Interviewer: The target is the probable glycine cleavage system H protein from Candidatus Methanomassiliicoccus intestinalis: MADGNEVRDDRYYSKTHEWILIEGDTAKIGMTDYAQEQMSELVYAELPAVGKKYQQGDLFGQVESIKTVAAVNCPADCEVMEINSEIMNDPLIINQSPYDKGWFAVVKIDKPDLSNLLNPEEYRKHIGL

The starting binder is a nanobody: DVQLVESGGGLVQPGGSLRLSCAASGRTIRLYGTGWFRQAPGKEREFVVAIFPNGRTEDAVSLEGRFTISRDNAKNTVYLQINSLRPEDTAVYYCASIVMGLFADSFDEDDVDYWGQGTLVTVSS

Backbone model:
């Protein structure tokens, strides 16, 4: 299980600790292992609206823990196709499996702007690894 | 569009107090860090105080607690109370918003993504 220091090599990251895994013209979006560890146990997750379009940087969702509340920012221009209803029912899935079971949304993308995103090595440096 | 509009600046006497406001639109201060910087004539802009989504506040140690931040989430407005004003507090005061930092110990200027236009505070002699 991830312990706050895992960074996957197959996806891009934002400075605000969202990941985007690009699979052709779709992608999955979620929250990093680093961020879930810093939040501690999550008690609430609010997900984006299916069918809604978002721009990079838009408020995409939010998470809450006993320590704090934080925005989940949209990492790339997209349209939401599906949300992970399991994490709304059990937000601890994000803490336990941030990169696999803890995904937030599946989105449709068209020529995403990767210039404002970090590759895995840049993200490791960003979080002090 | 995110906008930060400061108000409340003006001319005050040494030892006085002043309250500045920062009305935010396009971004909820409940979910994003908000703070204040200032820039005195001929000086670099410096951090003053910030408030984080969980309500925690942070102030610059050198300001000796004379600067207090608060917020009203319903009005999406952040306030700066300045007490015991001194001539060296003369500066343009800027509201700043940051997408950060669930975990930051400081409100880093490099992470600010939106600035207000500033409001001038002048402390007379």
């Amino acid at each position: 299980m991830a312990d706050g220091n895992e960074v996957r090599d197959d996806r891009y990251y934002s400075k605000t600790h969202e990941w985007i895994l690009i699979e052709g013209d779709t992608a999955k979006i979620g929250m990093t292992d680093y961020a879930q560890e810093q939040m501690s146990e999550l008690v609430y997750a609010e997900l984006p609206a299916v069918g809604k379009k978002y721009q990079q940087g838009d408020l995409f969702g939010q998470v809450e823990s006993i320590k704090t509340v934080a925005a989940v920012n949209c990492p790339a221009d997209c349209e939401v196709m599906e949300i992970n209803s399991e994490i709304m029912n059990d937000p601890l899935i994000i803490n336990q499996s941030p990169y696999d079971k803890g995904w937030f949304a599946v989105v449709k993308i068209d020529k995403p702007d990767l210039s404002n995103l970090l590759n895995p090595e840049e993200y490791r440096k960003h979080i002090g690894l | 569009d995110v906008q930060l509009v400061e108000s409340g600046g003006g001319l005050v006497q040494p030892g006085g107090s002043l309250r500045l406001s920062c009305a935010a639109s396009g971004r909820t201060i409940r979910l994003y860090g908000t703070g204040w910087f200032r820039q005195a004539p001929g000086k670099e802009r410096e951090f003053v105080v910030a408030i984080f989504p969980n309500g925690r506040t942070e102030d610059a140690v050198s300001l000796e607690g004379r600067f207090t931040i608060s917020r009203d989430n319903a009005k999406n407005t952040v306030y700066l109370q300045i007490n015991s004003l001194r001539p060296e507090d003369t500066a343009v005061y800027y509201c700043a918003s940051i997408v950060m930092g669930l975990f930051a110990d400081s409100f880093d200027e490099d992470d600010v993504d939106y600035w207000g236009q500033g409001t001038l505070v002048t402390v007379s002699s």

Where do they meet?

Designer: At target strand residues Q62, T68 to A71 and N73, a helical patch around A35 and M39, and nearby loops. Numbering is sequential along each chain, without an antibody scheme. All structures and outcomes here are computed predictions, untested by experiment.

Interviewer: The first step pairs binder mutations R30K and L102S. In CDR1, R30 hydrogen-bonds to target Q62 and forms a salt bridge with E64. In CDR3, L102 rests against target A35 and M39. Tell me what the pair does to affinity.

Designer: Raises it, by prediction, so this becomes the baseline, the design we build on. K30 only grazes target Q62 and V69, but S102 hydrogen-bonds to T68 and the backbone of V69. Binder M100 now reaches target T16, and binder F103 reaches A70. A small hydroxyl may suit that strand, though this step cannot separate the mutations.

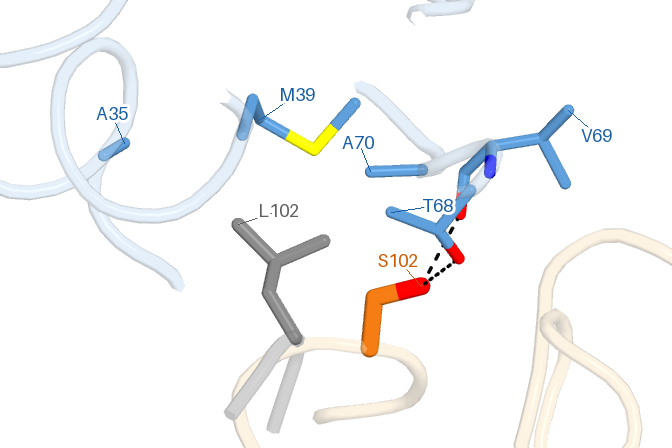
L102S is shown with the old side chain gray, the new one orange, and target A35, M39, T68, V69 and A70 blue. Here and below, any dashes link polar atoms that lie close in one sampled model; a bond that most other predictions lack is treated as absent in the text.

Interviewer: Binder Y32, in CDR1, lies against target A71 and N73 and hydrogen-bonds to N73, while M100, in CDR3, touches T16. Does Y32M with M100G hurt binding?

Designer: No, predicted binding is essentially unchanged, and the baseline stays. M32 has no stable contact and G100 just brushes T16. Binder V99 loses its T16 contact and S102 its T68 hydrogen bond. Perhaps compensating, binder R27 hydrogen-bonds to target N73 and the G57 backbone, and binder L31 reaches A70.

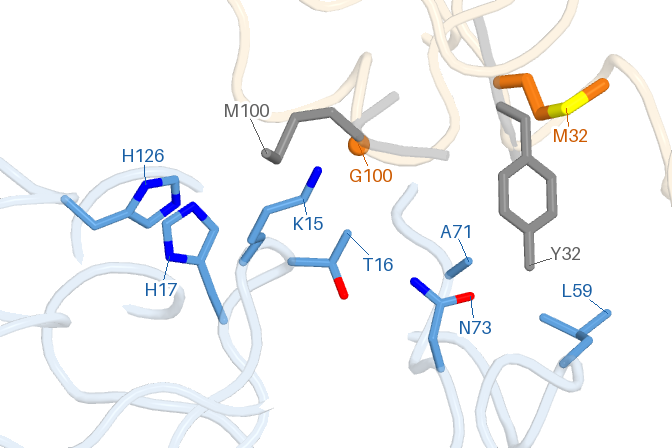
Y32M and M100G are shown with target T16, L59, A71 and N73.

Interviewer: Binder F103, in CDR3, sits among target H17, A35, Q38, M39 and A70. Assume F103N is introduced. Is binding predicted to drop?

Designer: Yes, it is predicted to drop sharply, with no reliable placement of the binder. Small, polar asparagine probably cannot fill this largely nonpolar pocket.

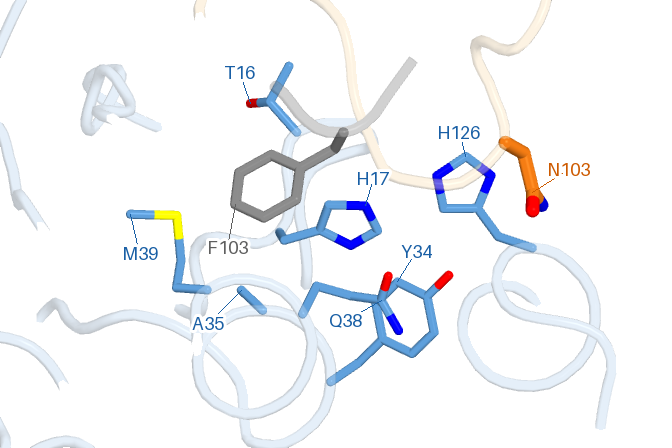
F103N is overlaid on the baseline pose near target H17, A35, Q38 and M39.

Interviewer: Binder Y32 hydrogen-bonds to target N73, and S102 to T68 and V69. How would you classify the effect of Y32P with S102Y?

Designer: Predicted binding is greatly decreased, and no convincing complex emerges. Proline may distort CDR1 and tyrosine may crowd the strand; either could be responsible.

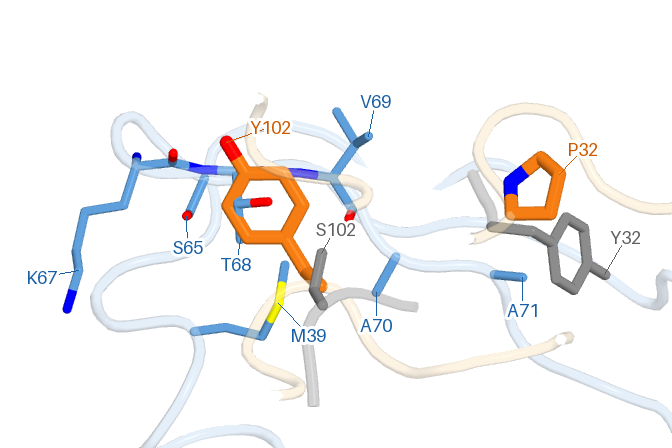
Y32P and S102Y are overlaid on the baseline pose near target M39, T68, V69 and A71.

Interviewer: F103L replaces the binder's ring beside target H17 and the helical patch. Does it disrupt association?

Designer: Yes, modelled association is severely disrupted. Leucine keeps H17 and M39 but loses A35, Q38 and A70. Being hydrophobic seems insufficient without the ring's breadth.

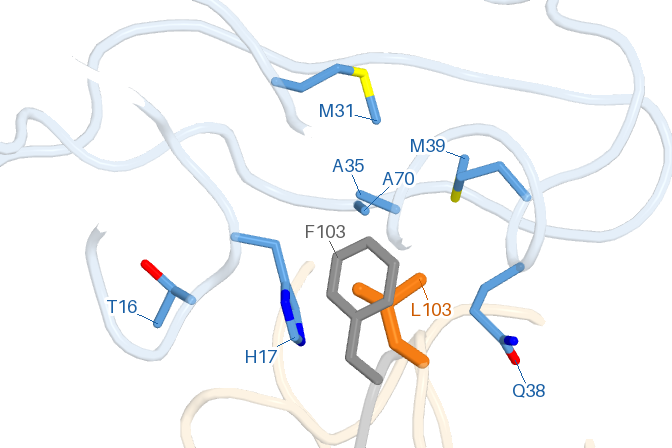
F103L is shown with target H17, A35, Q38, M39 and A70.

Interviewer: What affinity change is expected for Y32N, at the binder tyrosine touching target A71 and N73?

Designer: A large predicted decrease, with the binder's position uncertain. Asparagine can hydrogen-bond, but probably lacks tyrosine's reach and packing surface.

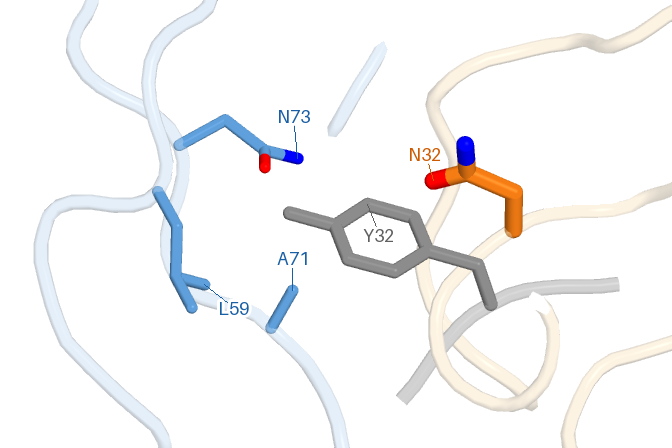
Y32N is shown with target L59, A71 and N73.

Interviewer: Back to binder F103, in the pocket lined by target H17 and M39. Tell me what F103Y does to affinity.

Designer: Leaves it about unchanged in the prediction, so the baseline keeps phenylalanine. Tyrosine touches the same residues, suggesting that the ring does the work and the hydroxyl is merely tolerated.

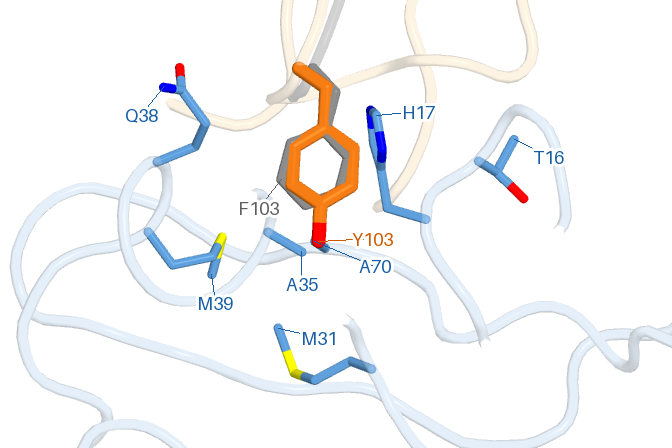
F103Y is shown with target H17, A35, Q38, M39 and A70.

Interviewer: Y32F removes the hydroxyl from the binder residue that hydrogen-bonds to target N73. Does it hurt binding?

Designer: Yes, it hurts predicted binding badly, leaving no dependable arrangement. Since the ring remains, the hydroxyl looks important here, presumably for that bond.

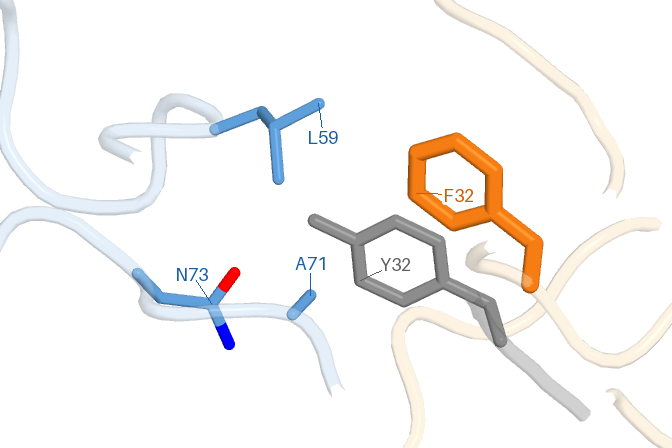
Y32F is shown with target L59, A71 and N73.

Interviewer: Binder L31, in CDR1, nestles among target L59, Q62, V69 and A71. Suppose L31A is introduced. Is binding predicted to drop?

Designer: Yes, a steep drop is predicted, and the binder finds no clear position. Alanine probably leaves this mostly hydrophobic patch uncovered.

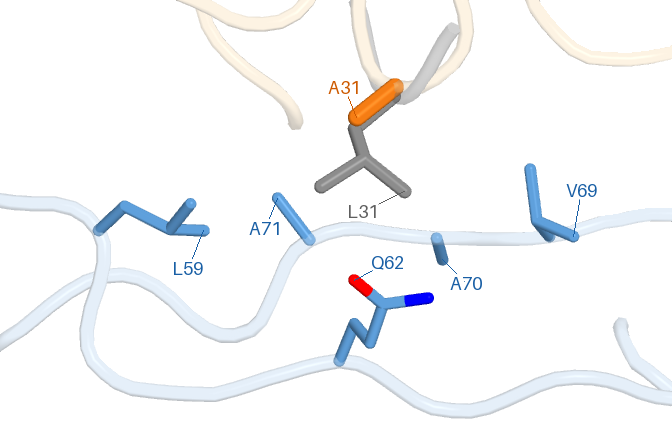
L31A is overlaid on the baseline pose near target L59, Q62, V69 and A71.

Interviewer: Take Y32M alone, replacing the binder tyrosine against target A71 and N73. Is binding increased, decreased or unchanged?

Designer: Decreased, by prediction. Again M32 finds no lasting contact, V99 leaves T16 and S102 loses its T68 hydrogen bond. Binder R27 bonds to target N73 and the G57 backbone, and binder N54 to the K67 backbone, which may cushion the loss. M100G apparently offsets this mutation in the earlier pair, though the contacts don't establish how.

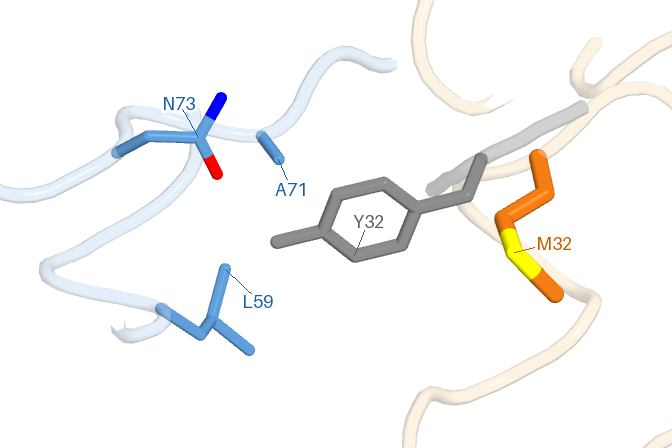
Y32M is shown with target L59, A71 and N73.

Interviewer: L31F puts a ring where the binder's leucine meets target L59, Q62, V69 and A71. Does it disrupt association?

Designer: Yes, computed association is strongly disrupted, with no trustworthy pose. As alanine also fares poorly, the patch seems to select for size and shape.

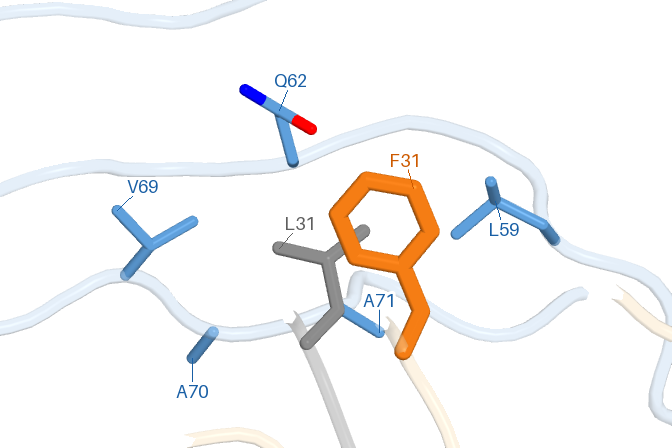
L31F is shown with target L59, Q62, V69 and A71.

Interviewer: S102L restores the binder's original leucine where serine hydrogen-bonds to target T68 and V69. What is the expected affinity change?

Designer: A large decrease is expected. Leucine touches target H17, A35, M39 and A70, but its side chain cannot hydrogen-bond. Binder M100 loses T16 and F103 loses A70, so leucine may also compete for the ring's pocket. With K30 held constant, this step isolates serine's benefit.

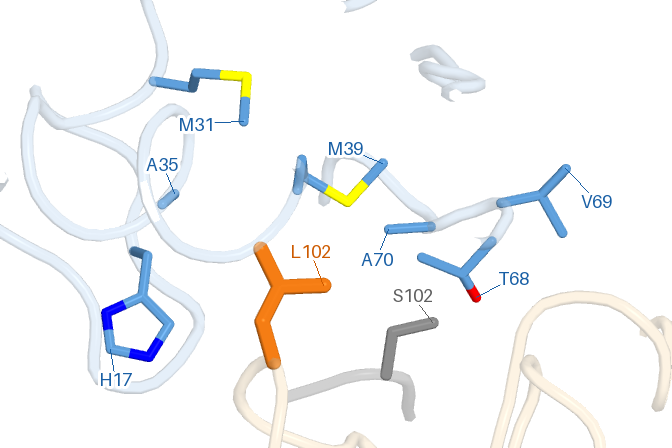
S102L is shown with target H17, A35, M39, T68, V69 and A70.

Interviewer: Binder L31 covers the target's L59 and V69 patch, and Y32 bonds to N73. Tell me what L31I with Y32T does to affinity.

Designer: Lowers it greatly in the prediction, and no settled complex appears. Isoleucine's different branching may fit poorly, and threonine is probably too short for N73, but their effects cannot be separated.

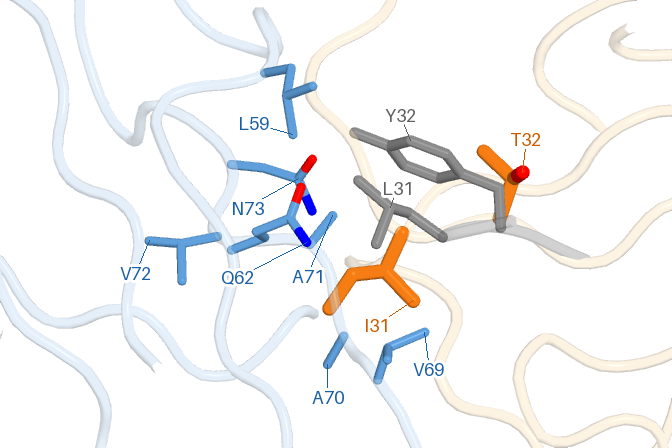
L31I and Y32T are overlaid on the baseline pose near target L59, V69, A71 and N73.

Interviewer: Binder L31 leans on target V69 and its neighbours, while S102 bonds to T68 and V69. Does L31M with S102T hurt binding?

Designer: Yes, modelled binding suffers heavily, and the placement is unreliable. Methionine's flexibility or threonine's extra methyl could spoil a close fit; neither is tried alone.

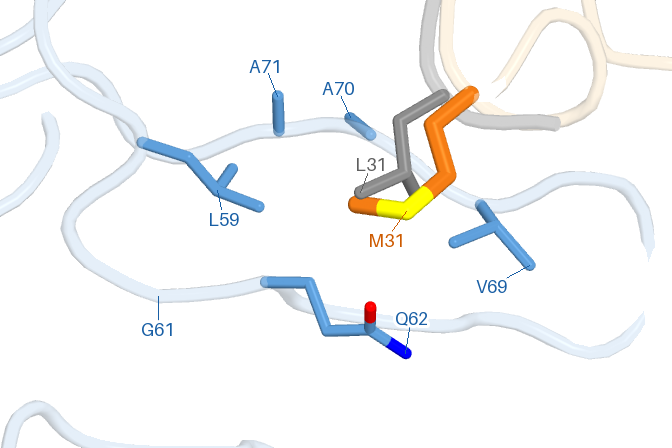
L31M is shown with target L59, Q62, V69 and A71.

Interviewer: Binder N54, in CDR2, touches target T68, and L31 sits by L59 and V69. Assume L31E and N54G are introduced. Is binding predicted to drop?

Designer: Yes, it is predicted to fall a long way, without a credible pose. Burying glutamate's charge on a nonpolar patch is a plausible cause, although glycine could also loosen CDR2.

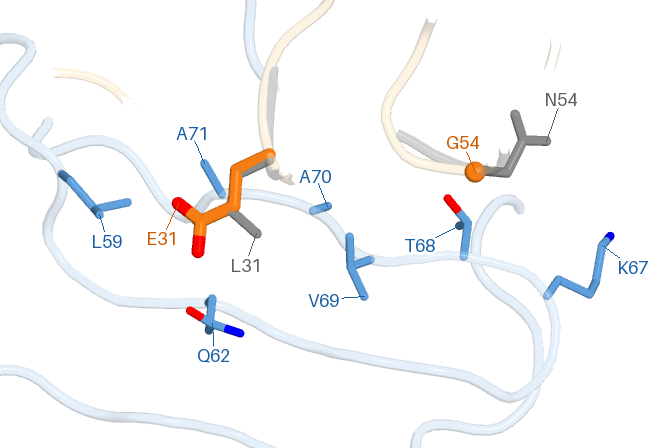
L31E and N54G are overlaid on the baseline pose near target L59, Q62, T68 and V69.

Interviewer: Binder V99, in CDR3, rests against target T16. Classify the effect of V99A on binding.

Designer: Increased, by prediction, making this the new baseline. A99 only skims target T16 and N73, and binder M100 loses its T16 contact. The contacts don't explain the gain; perhaps a smaller side chain lets the loops settle more easily.

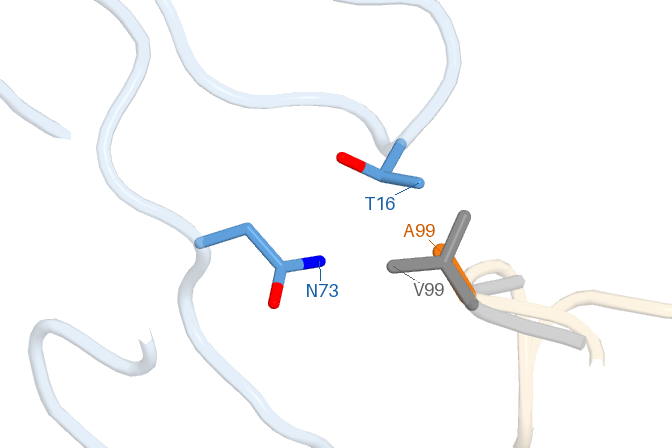
V99A is shown with target T16 and N73.

Interviewer: Which design comes out best overall?

Designer: The one carrying R30K, V99A and L102S. It is predicted to bind far better than the start, with moderate confidence in its interface: DVQLVESGGGLVQPGGSLRLSCAASGRTIKLYGTGWFRQAPGKEREFVVAIFPNGRTEDAVSLEGRFTISRDNAKNTVYLQINSLRPEDTAVYYCASIAMGSFADSFDEDDVDYWGQGTLVTVSS

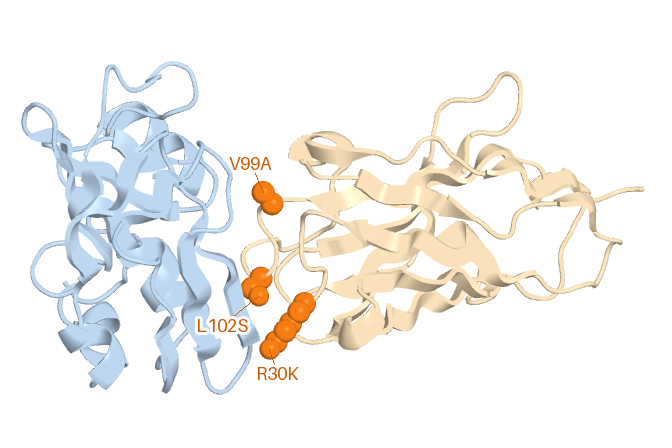
The final complex is shown with the target pale blue, the binder pale orange, and side chains that differ from the start as orange spheres.

Interviewer: So what does this target want from a binder?

Designer: In CDR1, the predictions favor leucine at 31, fitted against target L59, Q62, V69 and A71, and tyrosine at 32, lying on L59 and A71 and hydrogen-bonding to N73. In CDR3, they favor serine at 102 for hydrogen bonds to target T68 and the V69 backbone, and phenylalanine or tyrosine at 103 for the pocket of H17, A35, Q38, M39 and A70. Alanine is preferred to valine at 99. Binder N54 keeps its T68 contact, but its own contribution, like that of K30, is unresolved.

The predictions argue against shrinking or enlarging 31, and probably against charging it. They also disfavor removing the hydroxyl at 32, placing a bulky hydrophobic residue at 102, and giving up the aromatic ring at 103.